# Nanobody substitutions at the CbpM interface

The target was the chaperone modulatory protein CbpM from Nitrosomonas: MTLNHNVIDGIIVEDDMEFSLGELSRICAVNAEWIISLVEEGILEPINITSKRWYFSGACLRRVQIIQRLQRDLGVNLAGVALVLQLREEVEILRTRLSTIKSNDTE

The starting binder was a nanobody (VHH): EVQLVESGGGVVQPGGSLRLSCAASGFISGRSAMYWYRQAAGIERELIARIFASGRTQYVDSVKGRFTISRDNSENTMYLQMNSLRAEDTGLYYCAKLLFIGPTEVELIWGQGTLVTVSS

In silico complex, binder last:
């Protein structure tokens, strides 16, 4: 169980919360077409892409905010965002494994 | 309106090859993600390969190294090259494409499917 939550626009967001495409667009202040382009590039995934109505998890909200910061701060296109996010995920996995090794060593 | 038509399915022996095509017709604007799904008898469709708007590709583990997805945007056609086919690759193969149909509405549209049978 992951206890991930953030405050977004004064709302506590849990990973298991679900947001429609329209709700995600409104909360993040981006147009739905842009969100669809993230899905088309594979950097955002709806809960079920084959559903006629797309819903997104709370983790998607945090990911959209990260994507917005990357585009604003670095000026990269969506393919560049996809690479950065992939690398960030790989680094986080490695850091978690390293932390586990160090934890075991200090026992 | 956009329609997808798969072709290239057939009967092939284990170890053989097939090349599937997915031709898109109707109004098509720009590049979008396209997908290959496979449905064996009695189970739900499963995603096996996708090509993103950028041209990046992804595959499920069971087909990596054997299948190659590609796209020719000038002809609005996506391909799936299937090599080293196995009996478990038997099924109905569908292409799919995302279509933006409204301000907050999207639809994954499907072709009719093309049957691939791998048997000795």
């Amino acid at each position: 169980m992951t206890l991930n939550h953030n405050v977004i626009d004064g709302i506590i967001v849990e990973d298991d919360m679900e947001f429609s495409l329209g709700e995600l667009s409104r909360i993040c202040a981006v147009n739905a077409e842009w969100i669809i382009s993230l899905v088309e590039e594979g950097i955002l995934e709806p809960i079920n892409i084959t559903s006629k109505r797309w819903y997104f998890s709370g983790a998607c909200l945090r990911r959209v905010q990260i994507i917005q910061r990357l585009q604003r701060d670095l000026g990269v296109n969506l393919a560049g965002v996809a690479l950065v996010l992939q690398l960030r995920e790989e680094v986080e996995i490695l850091r978690t494994r390293l932390s586990t090794i160090k934890s075991n060593d200090t026992e | 309106e956009v329609q997808l038509v798969e072709s290239g399915g057939g009967v092939v022996q284990p170890g053989g090859s097939l090349r599937l095509s997915c031709a898109a017709s109707g109004f098509i604007s720009g590049r979008s993600a396209m997908y290959w799904y496979r449905q064996a008898a009695g189970i739900e469709r499963e995603l096996i390969a996708r090509i993103f708007a950028s041209g990046r590709t992804q595959y499920v583990d069971s087909v990596k190294g054997r299948f190659t997805i590609s796209r020719d945007n000038s002809e609005n056609t996506m391909y799936l090259q299937m090599n080293s086919l196995r009996a478990e690759d038997t099924g109905l193969y569908y292409c799919a494409k995302l279509l933006f149909i409204g301000p907050t509405e999207v639809e994954l549209i499907w072709g009719q499917g093309t049957l691939v049978t791998v048997s000795s």

The site combined an acidic stretch of CbpM, comprising helical Glu40 and Glu41 and the loop residues Gly42 and Glu45, with a more hydrophobic surface around Ile36, Ile49, Thr50 and Trp54. The binder's CDR2 met the acidic stretch through packing, hydrogen bonds and salt bridges. CDR3 lay across target Ile36 and Trp54 and reached Glu33 and Gly22, while CDR1 touched Glu40 and Ile49 and the framework rested on Thr50.

Residues are numbered sequentially along each chain, not by an antibody scheme. All structures and changes in binding described here were predicted by computation, and none was measured. Each variant was compared with the baseline, meaning the best design up to that point.

## CDR2 at Glu40 and the CDR3 flank

The first variant combined A53L with V106W, and its predicted effect was negative. In the baseline, binder Ala53 made a backbone-to-backbone hydrogen bond with target Glu40, and binder Val106 sat against target Ile36 and Trp54. The variant could not be placed reliably on the target. Crowding by the larger side chains was a plausible cause, but neither substitution could be blamed individually, and both were dropped.

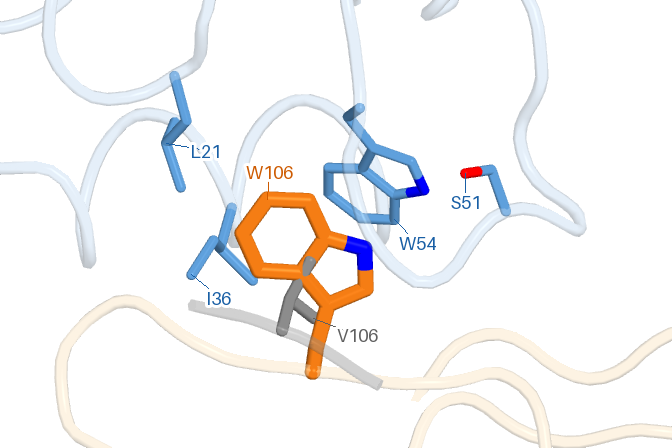
V106W is shown with the old side chain in gray, the new one in orange, and target Leu21, Ile36, Ser51 and Trp54 in blue. Only one of the repeated predictions is pictured each time, with dashes for its possible hydrogen bonds; a bond that most other predictions lack is treated as absent in the text.

E107Q, in CDR3, left the modelled interaction about the same. The glutamate had no consistent partner on the target, and the glutamine only grazed target Lys52. Charge at this peripheral position appeared to matter little, and the baseline stood.

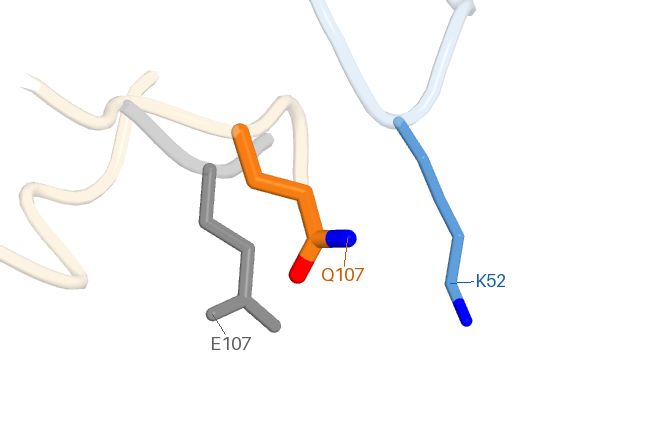
E107Q is shown beside target Lys52.

With A53V, in CDR2, the modelled interaction got stronger. Valine preserved the backbone hydrogen bond to target Glu40 and also packed against that residue. A glutamate has nonpolar carbons below its charged tip, and a compact branched side chain probably covered them better than alanine's methyl group could. This variant became the baseline.

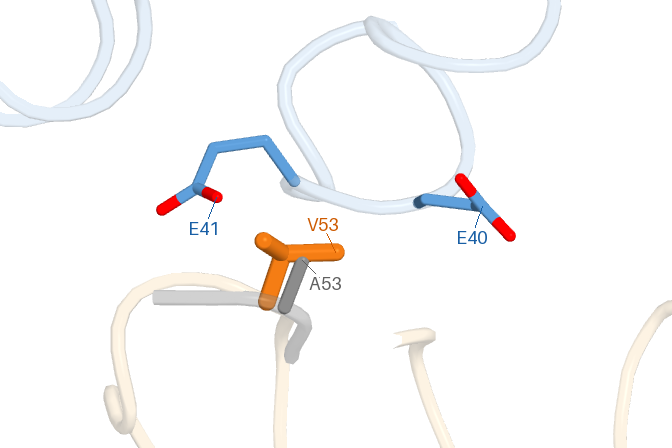
A53V is shown with target Glu40 and Glu41.

The predicted effect of T104V, in CDR3, was neutral. Binder Thr104 lay against target Ala32 in this baseline, whereas valine leaned on Leu21. The two side chains are nearly the same shape, and the swap seemed to trade one small contact for another. Threonine stayed.

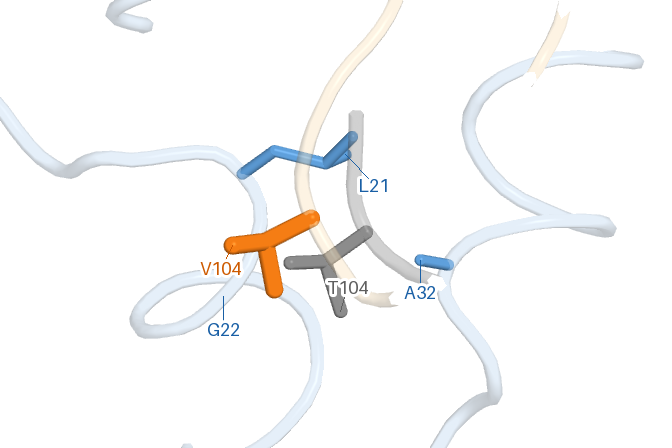
T104V is shown among target Leu21, Gly22 and Ala32.

## The acidic helix and the surface around Trp54

F52T and F100K together made the nanobody more likely to bind, by the model. In CDR2, Phe52 had covered target Glu40, Glu41 and Gly42, and threonine reached only Glu41. In CDR3, Phe100 had rested on target Glu33 and Ile36, and lysine formed a salt bridge with Glu33. A better match to that acidic residue may have outweighed the lost packing, although this pair alone could not separate the effects. Both substitutions entered the baseline.

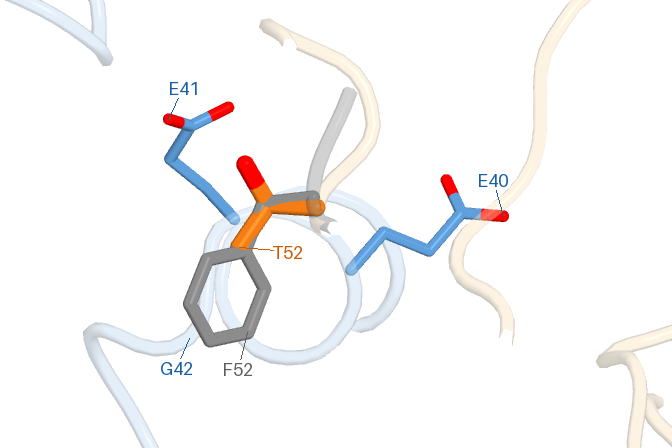
F52T is shown against target Glu40, Glu41 and Gly42.

Pairing V106I with L108Q had a strongly negative predicted effect. Binder Val106 had contacted target Ile36 and Trp54, and binder Leu108 had contacted Thr50. No dependable bound arrangement emerged for the variant, so there were no new contacts to interpret. Extra bulk at 106, a polar amide at 108, or both may have disturbed this packing. The pair was discarded.

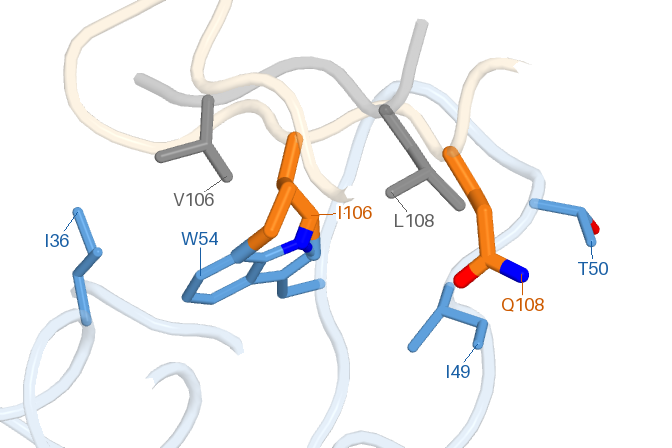
V106I and L108Q are shown with target Ile36, Ile49, Thr50 and Trp54.

## CDR2 along Glu40, Glu41 and Gly42

S54G weakened the modelled interaction. The serine side chain had hydrogen-bonded to target Glu41, while glycine bonded to it through the backbone alone. A hydroxyl is a good donor to a carboxylate, and its loss, perhaps along with a more flexible loop, was the likely cost. Ser54 was retained.

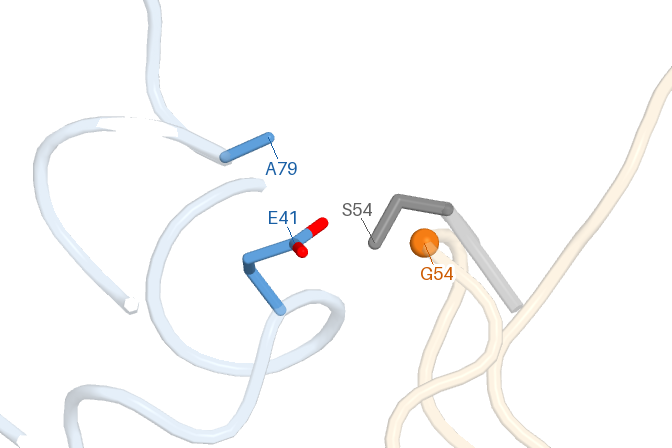
S54G is shown with target Glu41 and Ala79.

By the model, V53Y made the nanobody far less likely to bind. Valine had supplied both packing and a backbone hydrogen bond at target Glu40, and with tyrosine the binder's position became uncertain. Where two backbones approach this closely, there may be room for valine but not for an aromatic ring. The earlier variant containing Leu53 was consistent with such a size limit, though it carried a second substitution. The baseline kept Val53.

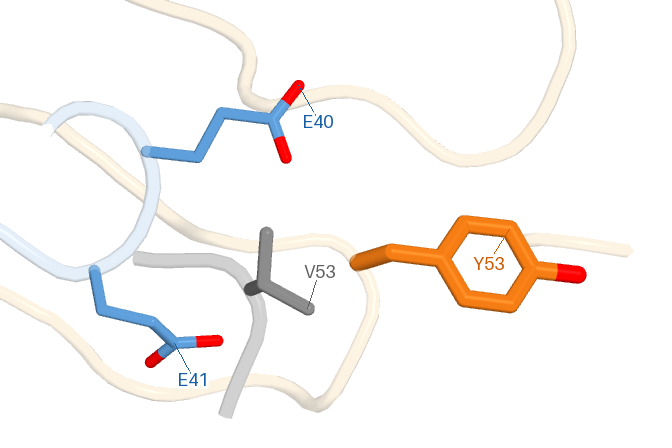
V53Y is shown next to target Glu40 and Glu41.

Q58L made no appreciable difference to predicted binding. Binder Gln58 had donated a hydrogen bond to the backbone of target Gly42, which leucine merely brushed. That bond apparently added little, possibly because water could replace it, and the substitution was not adopted.

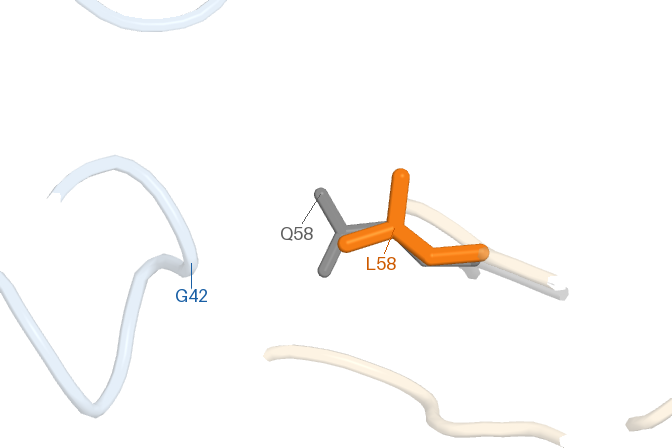
Q58L is shown near target Gly42.

T52F restored the starting residue, and the predicted effect was positive. The ring again spanned target Glu40, Glu41 and Gly42, where threonine had touched only Glu41. Elsewhere, binder Leu98 gained a contact with target Ile49. Glycine leaves the backbone accessible, which probably suited a broad, flat side chain.

This variant became the baseline. It differed from the earlier A53V baseline only by F100K, so the gain from the F52T and F100K pair could now be traced to position 100.

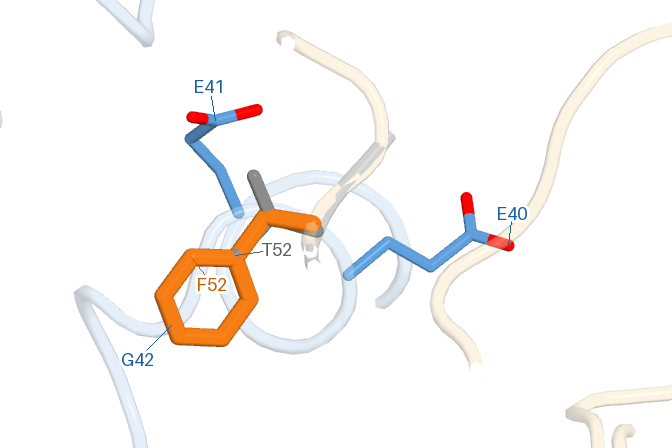
T52F is shown against target Glu40, Glu41 and Gly42.

## CDR3 near Leu21 and Trp54

On this baseline, T104V again left the modelled interaction essentially unchanged. As before, contact moved from target Ala32 to Leu21, suggesting that the threonine hydroxyl was neither a help nor a burden. Thr104 remained.

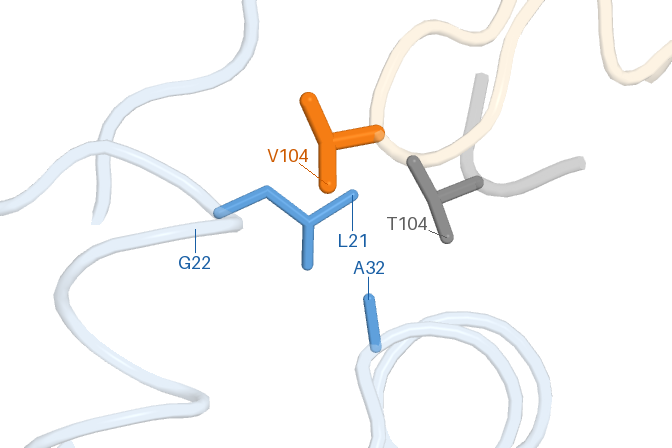
T104V is shown with target Leu21, Gly22 and Ala32.

The modelled interaction grew stronger with L98I. Leucine had touched target Ile49 and Trp54, and isoleucine kept Trp54 while exchanging Ile49 for Glu40. Binder Ala33 also gained a hydrogen bond from its backbone to target Glu40, and binder Thr104 settled against target Gly22. Because the two isomers differ in branching rather than size, the benefit probably came from a shape that seated the surrounding loops better. Ile98 was carried forward.

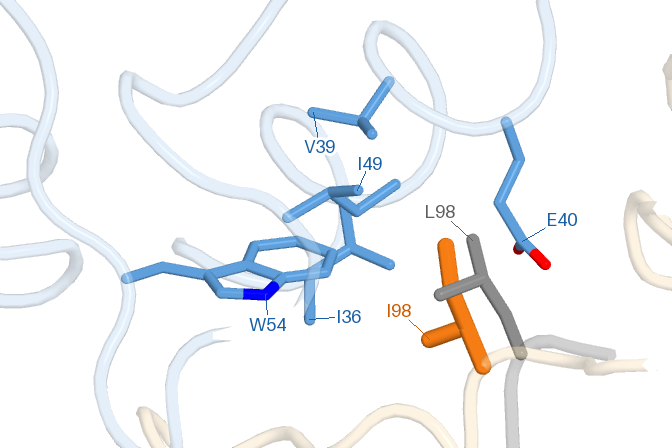
L98I is shown among target Ile36, Val39, Glu40, Ile49 and Trp54.

## The glutamates across the site

R50S, in CDR2, had a neutral predicted effect. Arginine's salt bridge with target Glu45 disappeared, serine found no lasting partner, and binder Tyr35 lost its contact with target Ile49. The contacts did not explain why these losses cost so little, although a salt bridge can gain little more than it pays to shed water. The baseline kept Arg50.

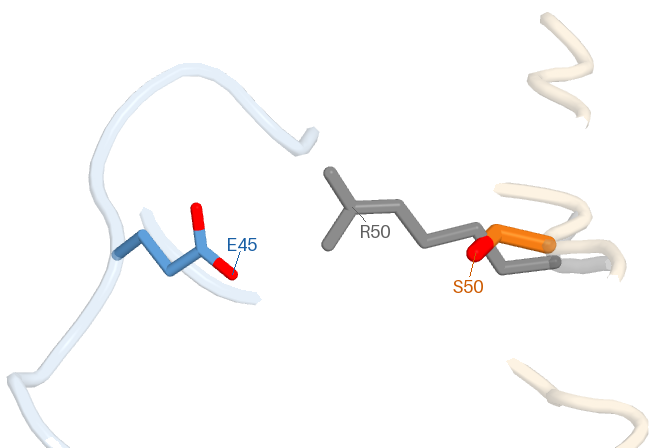
R50S is shown opposite target Glu45.

A variant carrying F52L and V53G was less likely to bind, by the model. Leucine reached target Glu41 but not Glu40 or Gly42. Glycine held the backbone hydrogen bond to Glu40 without valine's packing, and binder Arg56 lost contact with target Ala82. Thinner coverage of the acidic stretch was the likely cause, though the share of each substitution was unknown. Neither was kept.

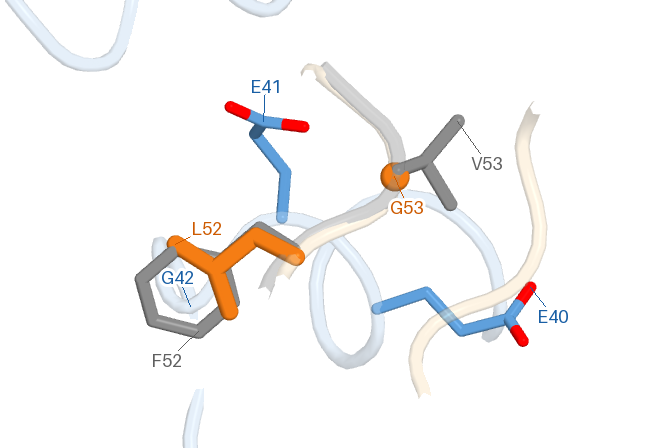
F52L and V53G are shown with target Glu40, Glu41 and Gly42.

For F52G alone, the predicted effect was negative. The ring's broad contact shrank to a glancing touch on target Glu40. Binder Val53 also lost its backbone hydrogen bond with Glu40, and binder Arg56 its salt bridge with Glu41. Phe52 therefore seemed to hold its neighbours in register as well as cover the target, and it stayed.

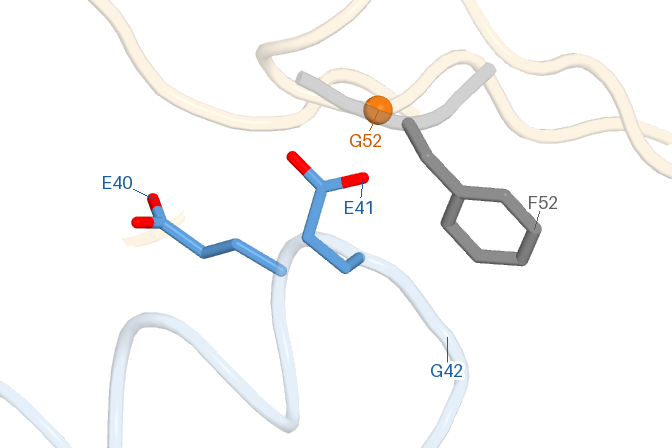
F52G is shown beside target Glu40, Glu41 and Gly42.

With K100V, the nanobody was about as likely to bind as before, by the model. Lysine had packed against target Glu33 and formed a salt bridge with it, while valine only skimmed Ile36. The salt bridge was thus unlikely to be the whole reason F100K had helped, and removing a poorly suited phenylalanine may have mattered more. Lys100 remained in the baseline.

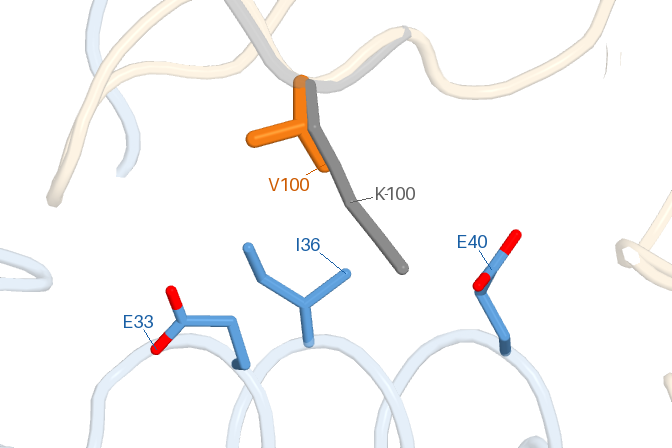
K100V is shown with target Glu33, Ile36 and Glu40.

## The whole interface

The best design carried A53V, L98I and F100K, and its modelled interaction was far stronger than that of the start. Its sequence was: EVQLVESGGGVVQPGGSLRLSCAASGFISGRSAMYWYRQAAGIERELIARIFVSGRTQYVDSVKGRFTISRDNSENTMYLQMNSLRAEDTGLYYCAKILKIGPTEVELIWGQGTLVTVSS

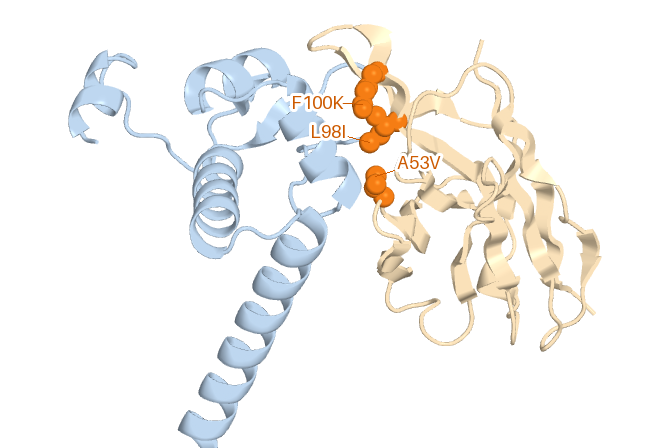
The whole final complex is shown with the target in pale blue, the binder in pale orange, and the side chains that differ from the start as orange spheres.

This interface was predicted with confidence and centred on target Glu40 and Glu41. Against them, the predictions favored a CDR2 with an aromatic ring at 52, a compact branched side chain at 53 and a small hydrogen-bond donor at 54. Binder Arg56 paired with Glu41 but was never varied, nor were framework Tyr37 and Trp110, which lay on target Thr50.

In CDR3, the predictions preferred isoleucine to leucine at 98, between target Glu40 and Trp54. At 100, near target Glu33, they preferred lysine to phenylalanine, with valine doing about as well as lysine. They also favored keeping the aliphatic Val106 and Leu108, although these were changed only in double variants. Binder positions 50, 58, 104 and 107 tolerated the substitutions tried.

By the model, the changes to avoid in the binder were shrinking Phe52, placing a bulky ring at 53, replacing Ser54 with glycine and, less certainly, enlarging Val106 or making Leu108 polar.